A nanobody against a bacterial HEAT repeat protein

Let's begin with a phenylalanine. It sits on a helix of our target, a HEAT repeat domain-containing protein from a Gammaproteobacteria bacterium, and offers a binder an aromatic ring among largely polar neighbours.

Here is the target: MNREEMFMQLMAVARETPETRRQLVTILSQEAFHRQSLLGTLLEDLRMRGAPVEFIECIGFLRDDDTAARALELLRG

And here is the starting nanobody: QVQLQESGGGLVQAGGSLKLSCTASGLTLSNYDNGWFRQIARKKREFVASIEGRSGITNYLDSVKGRFIISRDDAKNTLYLQMNSLKPEDTAVYYCAALKYYSPDNPDNPEEYWGQGTQVTVSS

Co-folded model of the target and the binder:
Amino acid sequence: MNREEMFMQLMAVARETPETRRQLVTILSQEAFHRQSLLGTLLEDLRMRGAPVEFIECIGFLRDDDTAARALELLRG
Amino acid sequence: QVQLQESGGGLVQAGGSLKLSCTASGLTLSNYDNGWFRQIARKKREFVASIEGRSGITNYLDSVKGRFIISRDDAKNTLYLQMNSLKPEDTAVYYCAALKYYSPDNPDNPEEYWGQGTQVTVSS
């Protein structure tokens, strides 16, 4: 599965999961420094909890400003 | 008591270089995400660059990519910003920051510290 397919799958899952959707919208609404720091904390939490590597990788895509902006549009719309 | 102290600012001609330092006391920088910001008079403070404490992942404002390099020396507990190919529009007060969120579920209560700033002036 390529990066675009993984991203769209994450968006689809998040849109159907109210708590995940709210958490991501909150993170993605922060300015870059705070967003990236909060994502780093989320990723560490996911790693410590044994989340699937592919899921961690997908969440990591949100560090990129353009990817984050796109995700926010998809999750709010 | 936590303190971030910037140094290395000054006056430089366009095309020149400066290296800023930010030395921390009361915290270990590598436990925090670190950043440089700048403020031009009468404008909001602008993000310049960051380096994540754990991962070392860096990010840059688009207008400084390729010219500025953020780095950290953990032995000296010091954050750096190497600024090359300086332009008059880079003139600002530069601030360092240290930021840490303890939980992904608590976005409203990060640990956040700021330096007092160092002036960079780029003459044309």

Numbering runs sequentially along each chain, with no antibody scheme. Every structure and every effect on binding comes from a model's predictions, and nothing is measured.

That ring is the target's Phe33, and the binder meets it with framework residues Phe37 and Phe47, plus Ser50 and Leu99. The binder's CDR2 loop reaches target Gln36, Glu44 and Arg63, while CDR3 spreads across the helical surface from Gln23 to Asp45. Each step edits the best design so far and is compared with it.

1. We start with Asp33Ala in CDR1 and Pro107Gly in CDR3. The aspartate hydrogen-bonds to target Ser37, and the proline rests on target Thr26. Per the model, the pair probably lowers affinity, so we drop it. Alanine touches target Phe33 and Ser37 but loses the hydrogen bond, while glycine makes no lasting contact and may loosen the loop. Either could be responsible.

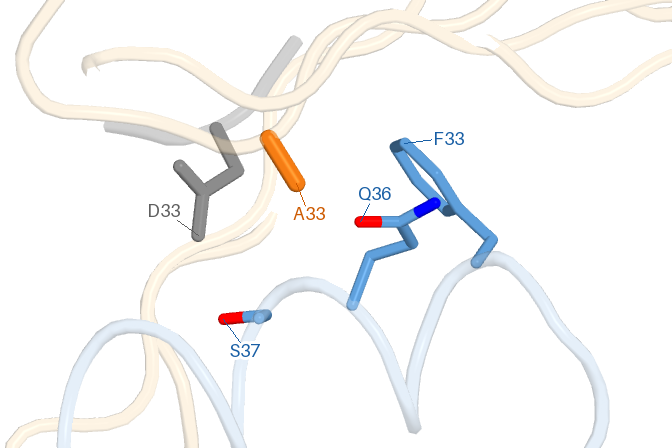
Asp33Ala beside target Phe33, Gln36 and Ser37, with the old side chain gray, the new one orange and the target's residues blue. Here and below, any dashes link polar atoms that lie close in one sampled model; the text counts only contacts that most of the models share.

2. Next comes Lys100Ser, at a CDR3 position with no stable contact to the target. With this edit, the binder is predicted to grip worse, and lysine stays. The serine only grazes target Ser37, and the contacts don't explain the loss.

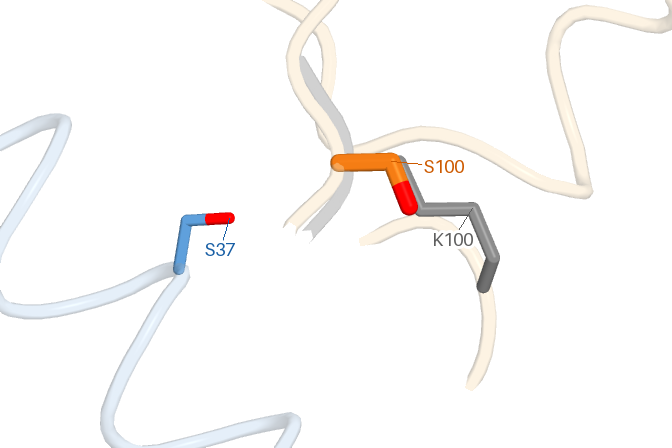
Lys100Ser near target Ser37.

3. Now take Glu52Gln in CDR2 with Glu112Tyr in CDR3. Glu52 forms a salt bridge with target Arg63, and Glu112 hydrogen-bonds to target His34. Predicted binding goes down sharply, and we keep neither. The model cannot place this binder reliably. Removing two carboxylates from their partners is a plausible cause, though we can't divide the blame.

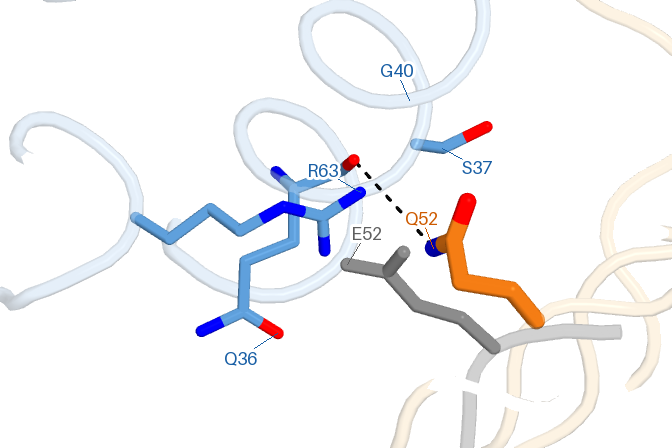
Glu52Gln with target Gln36, Ser37, Gly40 and Arg63.

4. Tyr101Phe removes a hydroxyl from a CDR3 ring that lies against target His34, Ser37, Leu38 and Thr41. In this variant, the modelled interaction is essentially preserved, and tyrosine remains. Phenylalanine loses the packing and backbone hydrogen bond to Thr41 but covers the other residues, suggesting that the ring does most of the work.

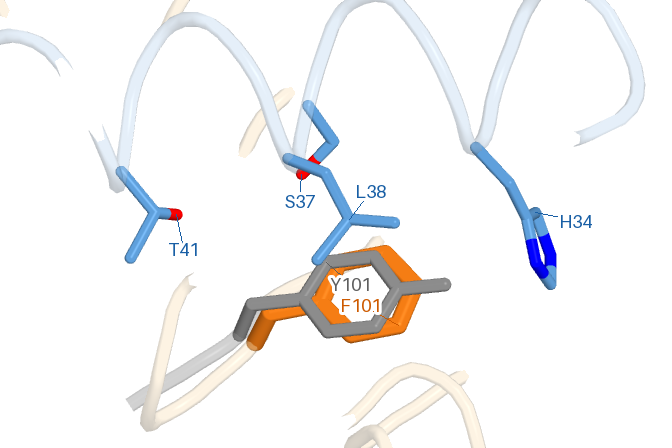
Tyr101Phe against target His34, Ser37, Leu38 and Thr41.

5. Asn59Arg changes a CDR2 residue that touches and hydrogen-bonds to target Gln36. In this model, it appears to leave the binder far worse at binding, so we discard it. No dependable pose emerges. A long, positive side chain may be hard to fit here, with target Arg63 nearby.

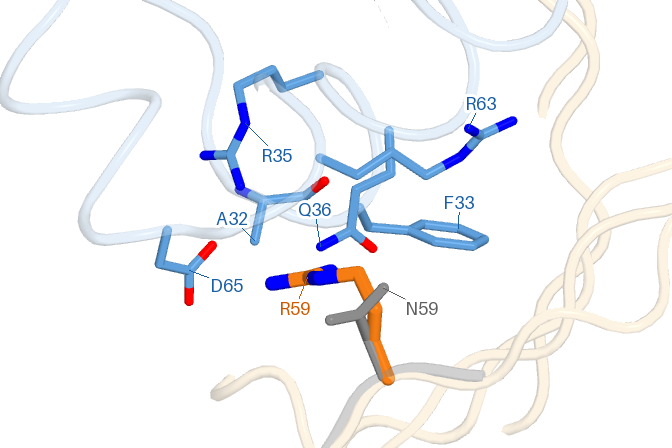
Asn59Arg overlaid on the earlier design's pose, near target Phe33, Gln36 and Arg63.

6. Pro110Tyr replaces a CDR3 proline that has no regular partner on the target. The model says this probably boosts affinity, and we carry it forward. The tyrosine settles against target His34, to which the binder's Tyr101 now also hydrogen-bonds. An aromatic ring is a natural partner for histidine, and that added packing likely explains the gain.

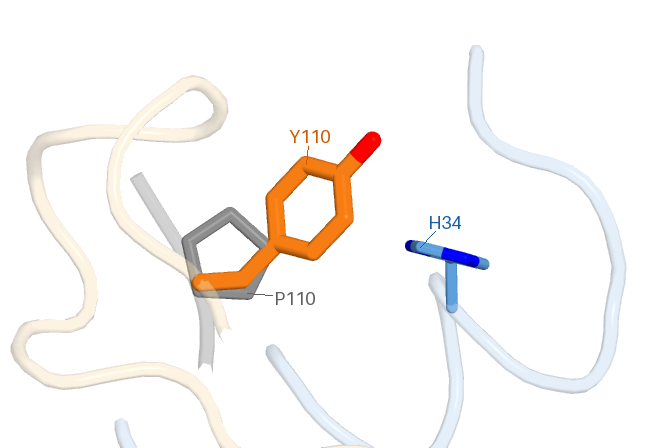
Pro110Tyr beside target His34.

7. We stay in CDR3 for Asp105Pro and Tyr110Asp. Asp105 hydrogen-bonds to target Gln23, and Tyr110 leans on target His34. With these edits, the binder is expected to grip far worse, and both are dropped. Its position on the target becomes uncertain. Proline cannot make the aspartate's bond and may bend the loop, while position 110 loses its ring.

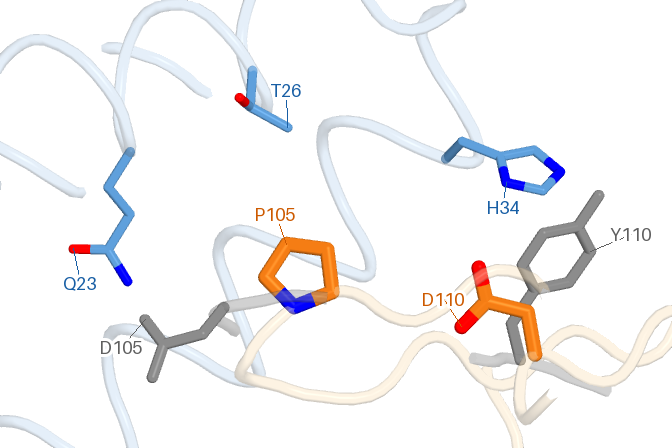
Asp105Pro and Tyr110Asp overlaid on the earlier design's pose, with target Gln23, Thr26 and His34.

8. Ser103Arg lengthens a CDR3 residue that only brushes target Leu38 and Thr41. Computed binding stays about where it is, so we keep serine. Arginine makes equally faint contact, suggesting that the extra length finds no use. The binder's Asp105 also loses its bond to target Gln23, at no evident net cost.

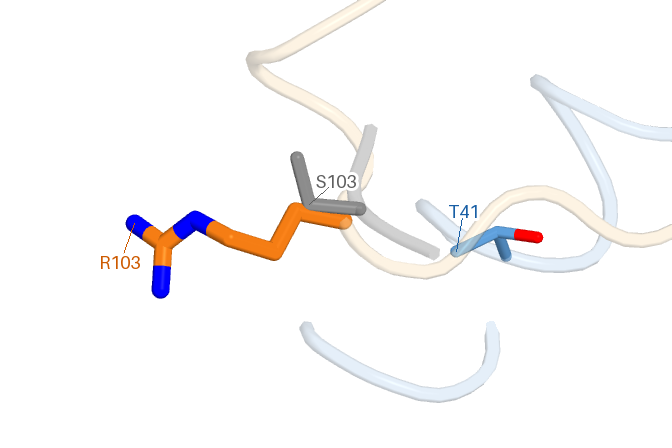
Ser103Arg near target Thr41.

9. Consider Ile57Tyr in CDR2 with Pro107Ile in CDR3. The old residues rest on target Arg63 and Thr26, respectively. In this variant, the predicted interaction is strengthened, and both edits go forward. Tyrosine offers Arg63 a flat aromatic face, while isoleucine keeps Thr26 and reaches the hydrophobic target Leu38. Either could supply the gain.

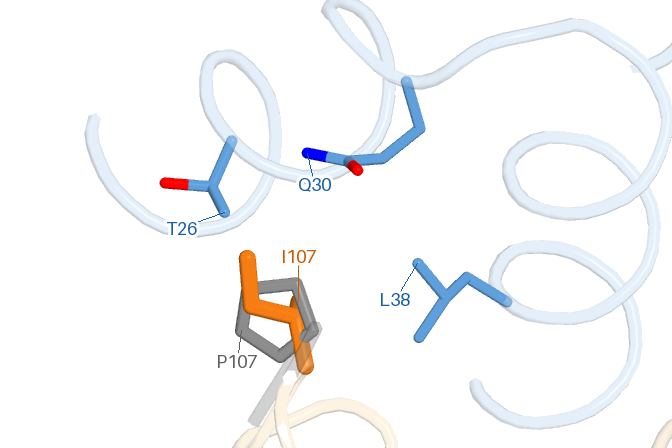
Pro107Ile among target Thr26, Gln30 and Leu38.

10. Glu52Asp and Arg54Lys both conserve charge in CDR2. Glu52 pairs with target Arg63, while Arg54 by now has no consistent contact. In this model, they appear to leave the binder better at binding, and we adopt both. Aspartate keeps the salt bridge, and lysine just skims target Glu44. The binder's Tyr57 now touches target Gln36 and hydrogen-bonds to Arg63's backbone, so perhaps the smaller side chains let the loop settle.

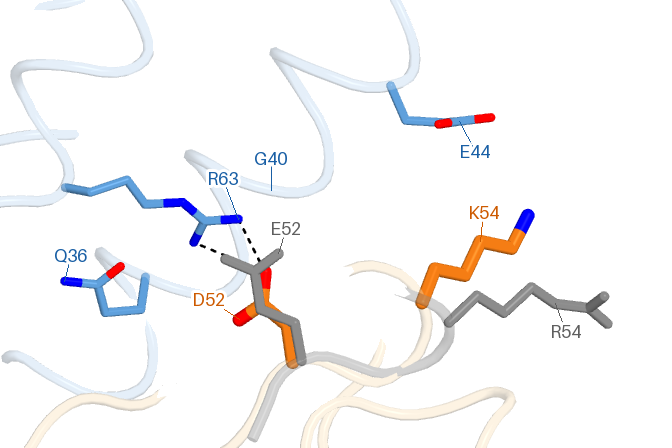
Glu52Asp and Arg54Lys with target Gln36, Gly40, Glu44 and Arg63.

11. Next are Tyr57Ile and, in CDR3, Pro104Thr. Tyr57 engages target Gln36 and Arg63, and Pro104 lies on target Thr41, Leu42 and Asp45. Per the model, the pair probably lowers affinity a great deal, so we leave it behind. Isoleucine retains only the Arg63 packing. Threonine hydrogen-bonds to target Gln23 and reaches Ile27 and Leu38, but lets go of Asp45. Those new contacts may not make up for losing tyrosine's ring and proline's rigidity.

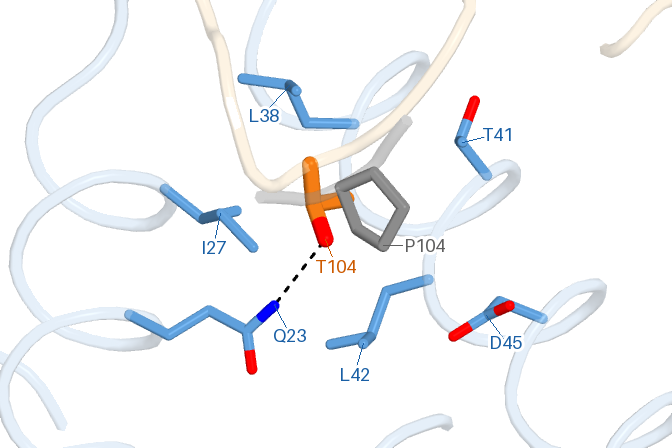
Pro104Thr among target Gln23, Ile27, Leu38, Thr41, Leu42 and Asp45.

12. Now Tyr57Ile comes with Ile107Pro, restoring the starting residues. Tyr57 holds target Gln36 and Arg63, and Ile107 spans target Thr26 and Leu38. With this pair, the modelled binder grips worse, and we keep neither. The Gln36 and Leu38 contacts disappear, along with the backbone hydrogen bond. The previous step shares Tyr57Ile and falls further, hinting that Pro104Thr carries its own cost.

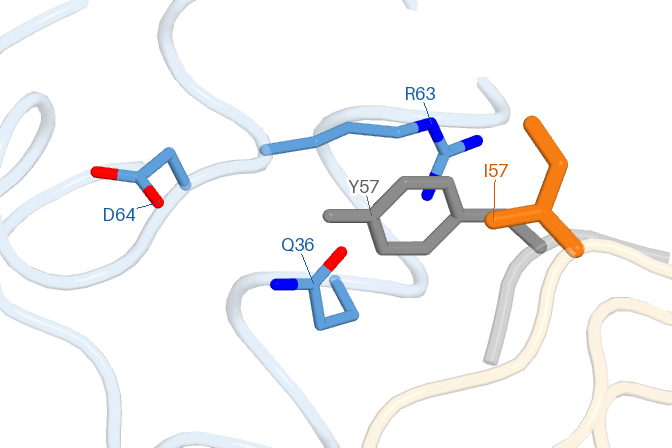
Tyr57Ile beside target Gln36, Arg63 and Asp64.

13. Leu99Phe enlarges a CDR3 residue nestled among target Phe33, His34 and Ser37. Predicted binding drops steeply, and leucine stays. Phenylalanine loses Ser37, while the binder's Ala97 comes away from target Phe33 and its Tyr110 from His34. The ring seems too bulky here, dislodging its neighbours.

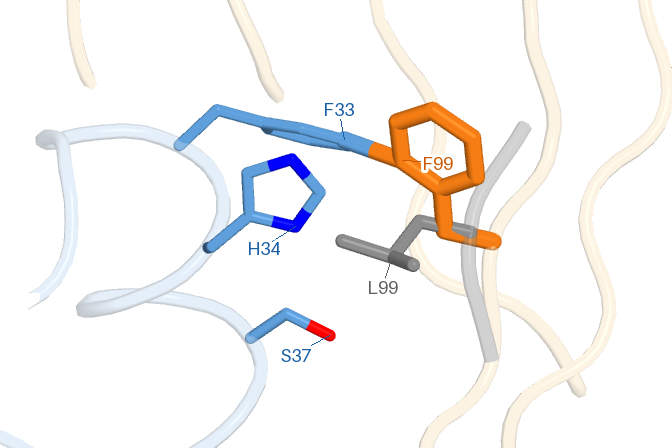
Leu99Phe among target Phe33, His34 and Ser37.

14. We turn to Tyr101Trp and Asp105His. Tyr101 covers the target from His34 to Thr41 and hydrogen-bonds to His34, while Asp105 bonds to target Gln23. In this variant, the computed interaction is weakened, so both are dropped. Histidine keeps the Gln23 bond, and tryptophan keeps the packing but bonds to Ser37 instead. The binder's Tyr110 leaves His34, possibly crowded by the larger ring.

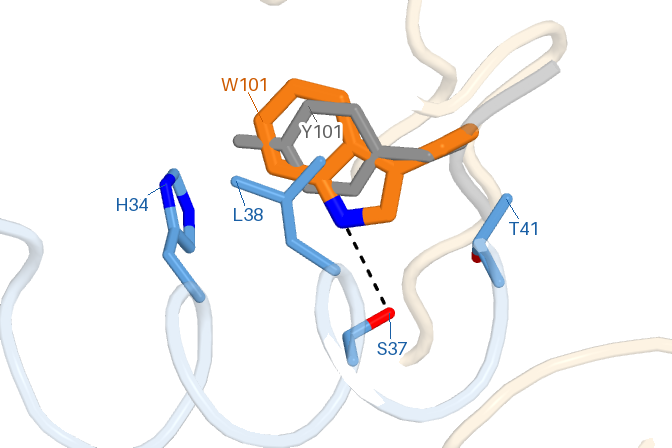
Tyr101Trp against target His34, Ser37, Leu38 and Thr41.

15. Tyr101Phe returns with Ile107Glu. The tyrosine sits on target His34, Ser37, Leu38 and Thr41, the isoleucine on target Thr26 and Leu38. In this model, the binder appears no better or worse at binding, and the best design so far stands. Phenylalanine gives up Thr41 and the His34 hydrogen bond, while glutamate trades Leu38 for target Gln30. So position 107 apparently need not be hydrophobic.

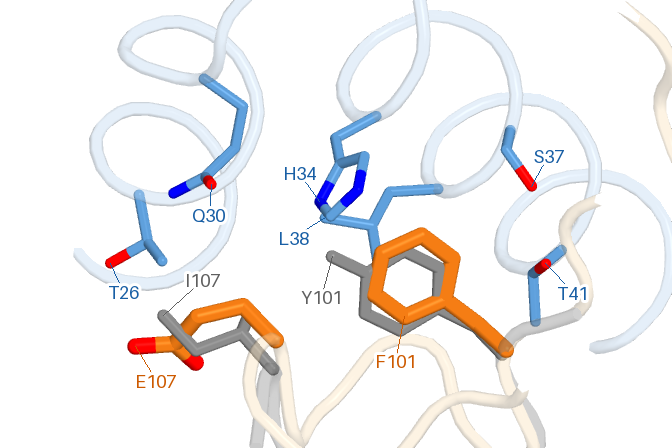
Tyr101Phe and Ile107Glu with target Thr26, Gln30, His34, Ser37, Leu38 and Thr41.

16. Here we have Ser50Asn in CDR2 and Ile107Val. Ser50 touches target Phe33, and Ile107 touches target Thr26 and Leu38. The model says these edits probably lower affinity, and neither is kept. Valine retains both partners. Asparagine reaches target Gln36, while the binder's Tyr57 loses Gln36 and its backbone bond to Arg63. Crowding by asparagine is the likelier cause, though it isn't tested alone.

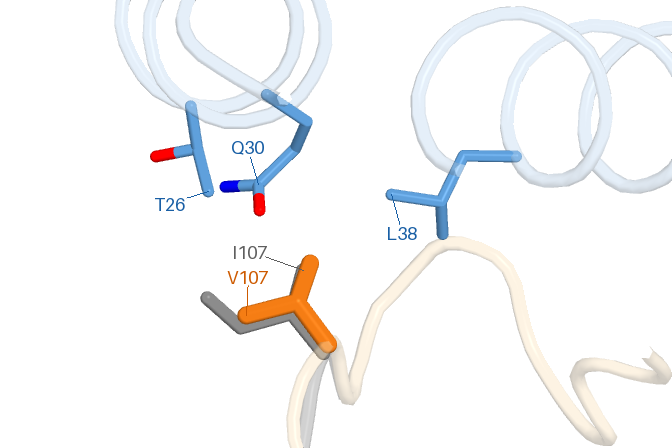
Ile107Val near target Thr26, Gln30 and Leu38.

17. Asn34Asp in CDR1 accompanies Tyr57Ala. Asn34 scarcely meets target Phe33, whereas Tyr57 engages target Gln36 and Arg63. With these edits, the binder is predicted to grip worse, so we set them aside. Aspartate remains marginal, and alanine keeps only some Arg63 packing. The missing ring may account for this, though binder Asp62 also comes near the like-charged target Asp66.

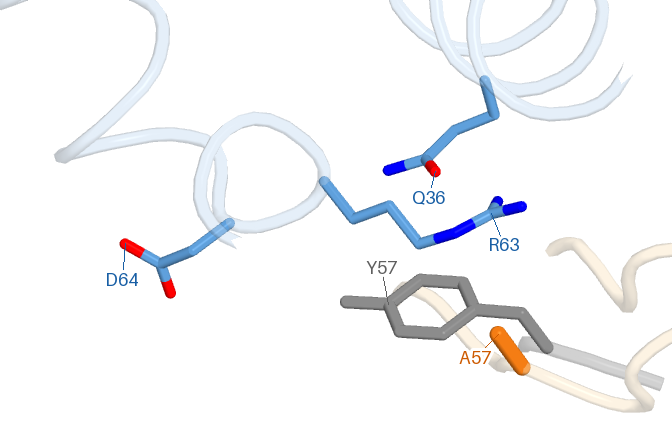
Tyr57Ala beside target Gln36, Arg63 and Asp64.

18. Take Asp33Tyr with Tyr101His. Asp33 hydrogen-bonds to target Ser37, and Tyr101 lies across target His34, Ser37, Leu38 and Thr41. Modelled binding goes down, and we keep neither. The new tyrosine contacts target Phe33, Gln36 and Ser37 without that bond, and the binder's Phe47 loses target Ala32 and Phe33. Histidine adds hydrogen bonds but covers less surface. Crowding at 33 or thinner packing at 101 could explain the loss.

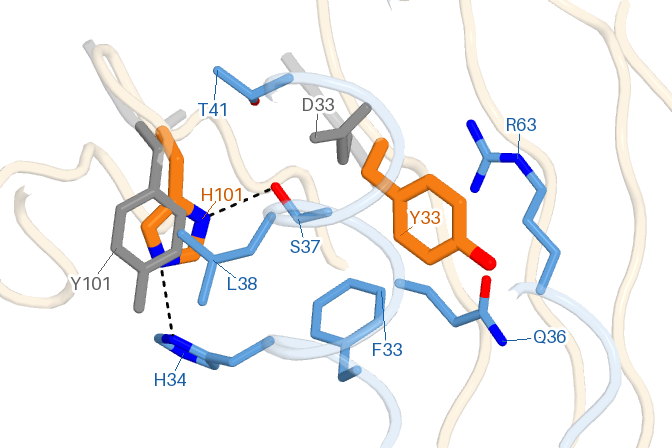
Asp33Tyr and Tyr101His with target Phe33, His34, Gln36, Ser37, Leu38, Thr41 and Arg63.

The best design overall comes from step 10. It carries Glu52Asp, Arg54Lys, Ile57Tyr, Pro107Ile and Pro110Tyr, and is predicted to bind far better than the start, with a confidently modelled interface.

Here is its sequence: QVQLQESGGGLVQAGGSLKLSCTASGLTLSNYDNGWFRQIARKKREFVASIDGKSGYTNYLDSVKGRFIISRDDAKNTLYLQMNSLKPEDTAVYYCAALKYYSPDNIDNYEEYWGQGTQVTVSS

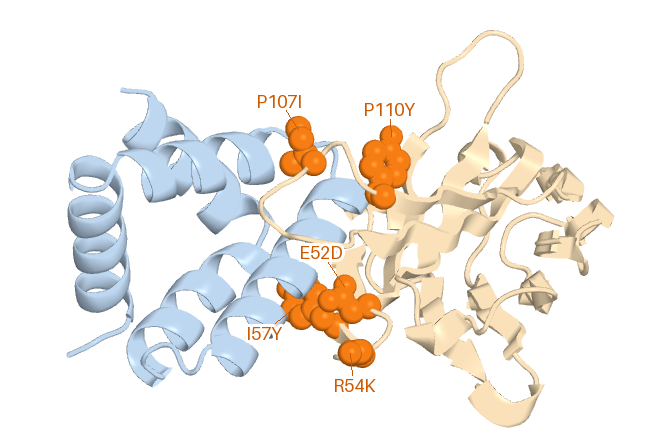
The whole final complex, with the target pale blue, the binder pale orange and the side chains that differ from the start as orange spheres.

So what does this target want? The predictions favor enclosing its Phe33 with the binder's Phe37, Phe47, Ser50, Ala97 and Leu99. Around its His34, they favor tyrosine at binder position 110 and tyrosine or phenylalanine at 101. Toward its Arg63 and Gln36, the preferred combination is an acid at 52, tyrosine at 57 and asparagine at 59. The best design also retains Asp33 for target Ser37, Glu112 for His34 and Pro104 over Thr41 and Leu42, though these are never tested singly. Positions 103 and 107 look more forgiving.

The clearest things to avoid are phenylalanine at 99, arginine at 59 and serine at 100. Paired edits also caution against enlarging 33, 50 or 101, shrinking 57, or neutralizing 52 and 112. The predictions favor adding a ring where there is room, while keeping the side chains around target Phe33 at their present size.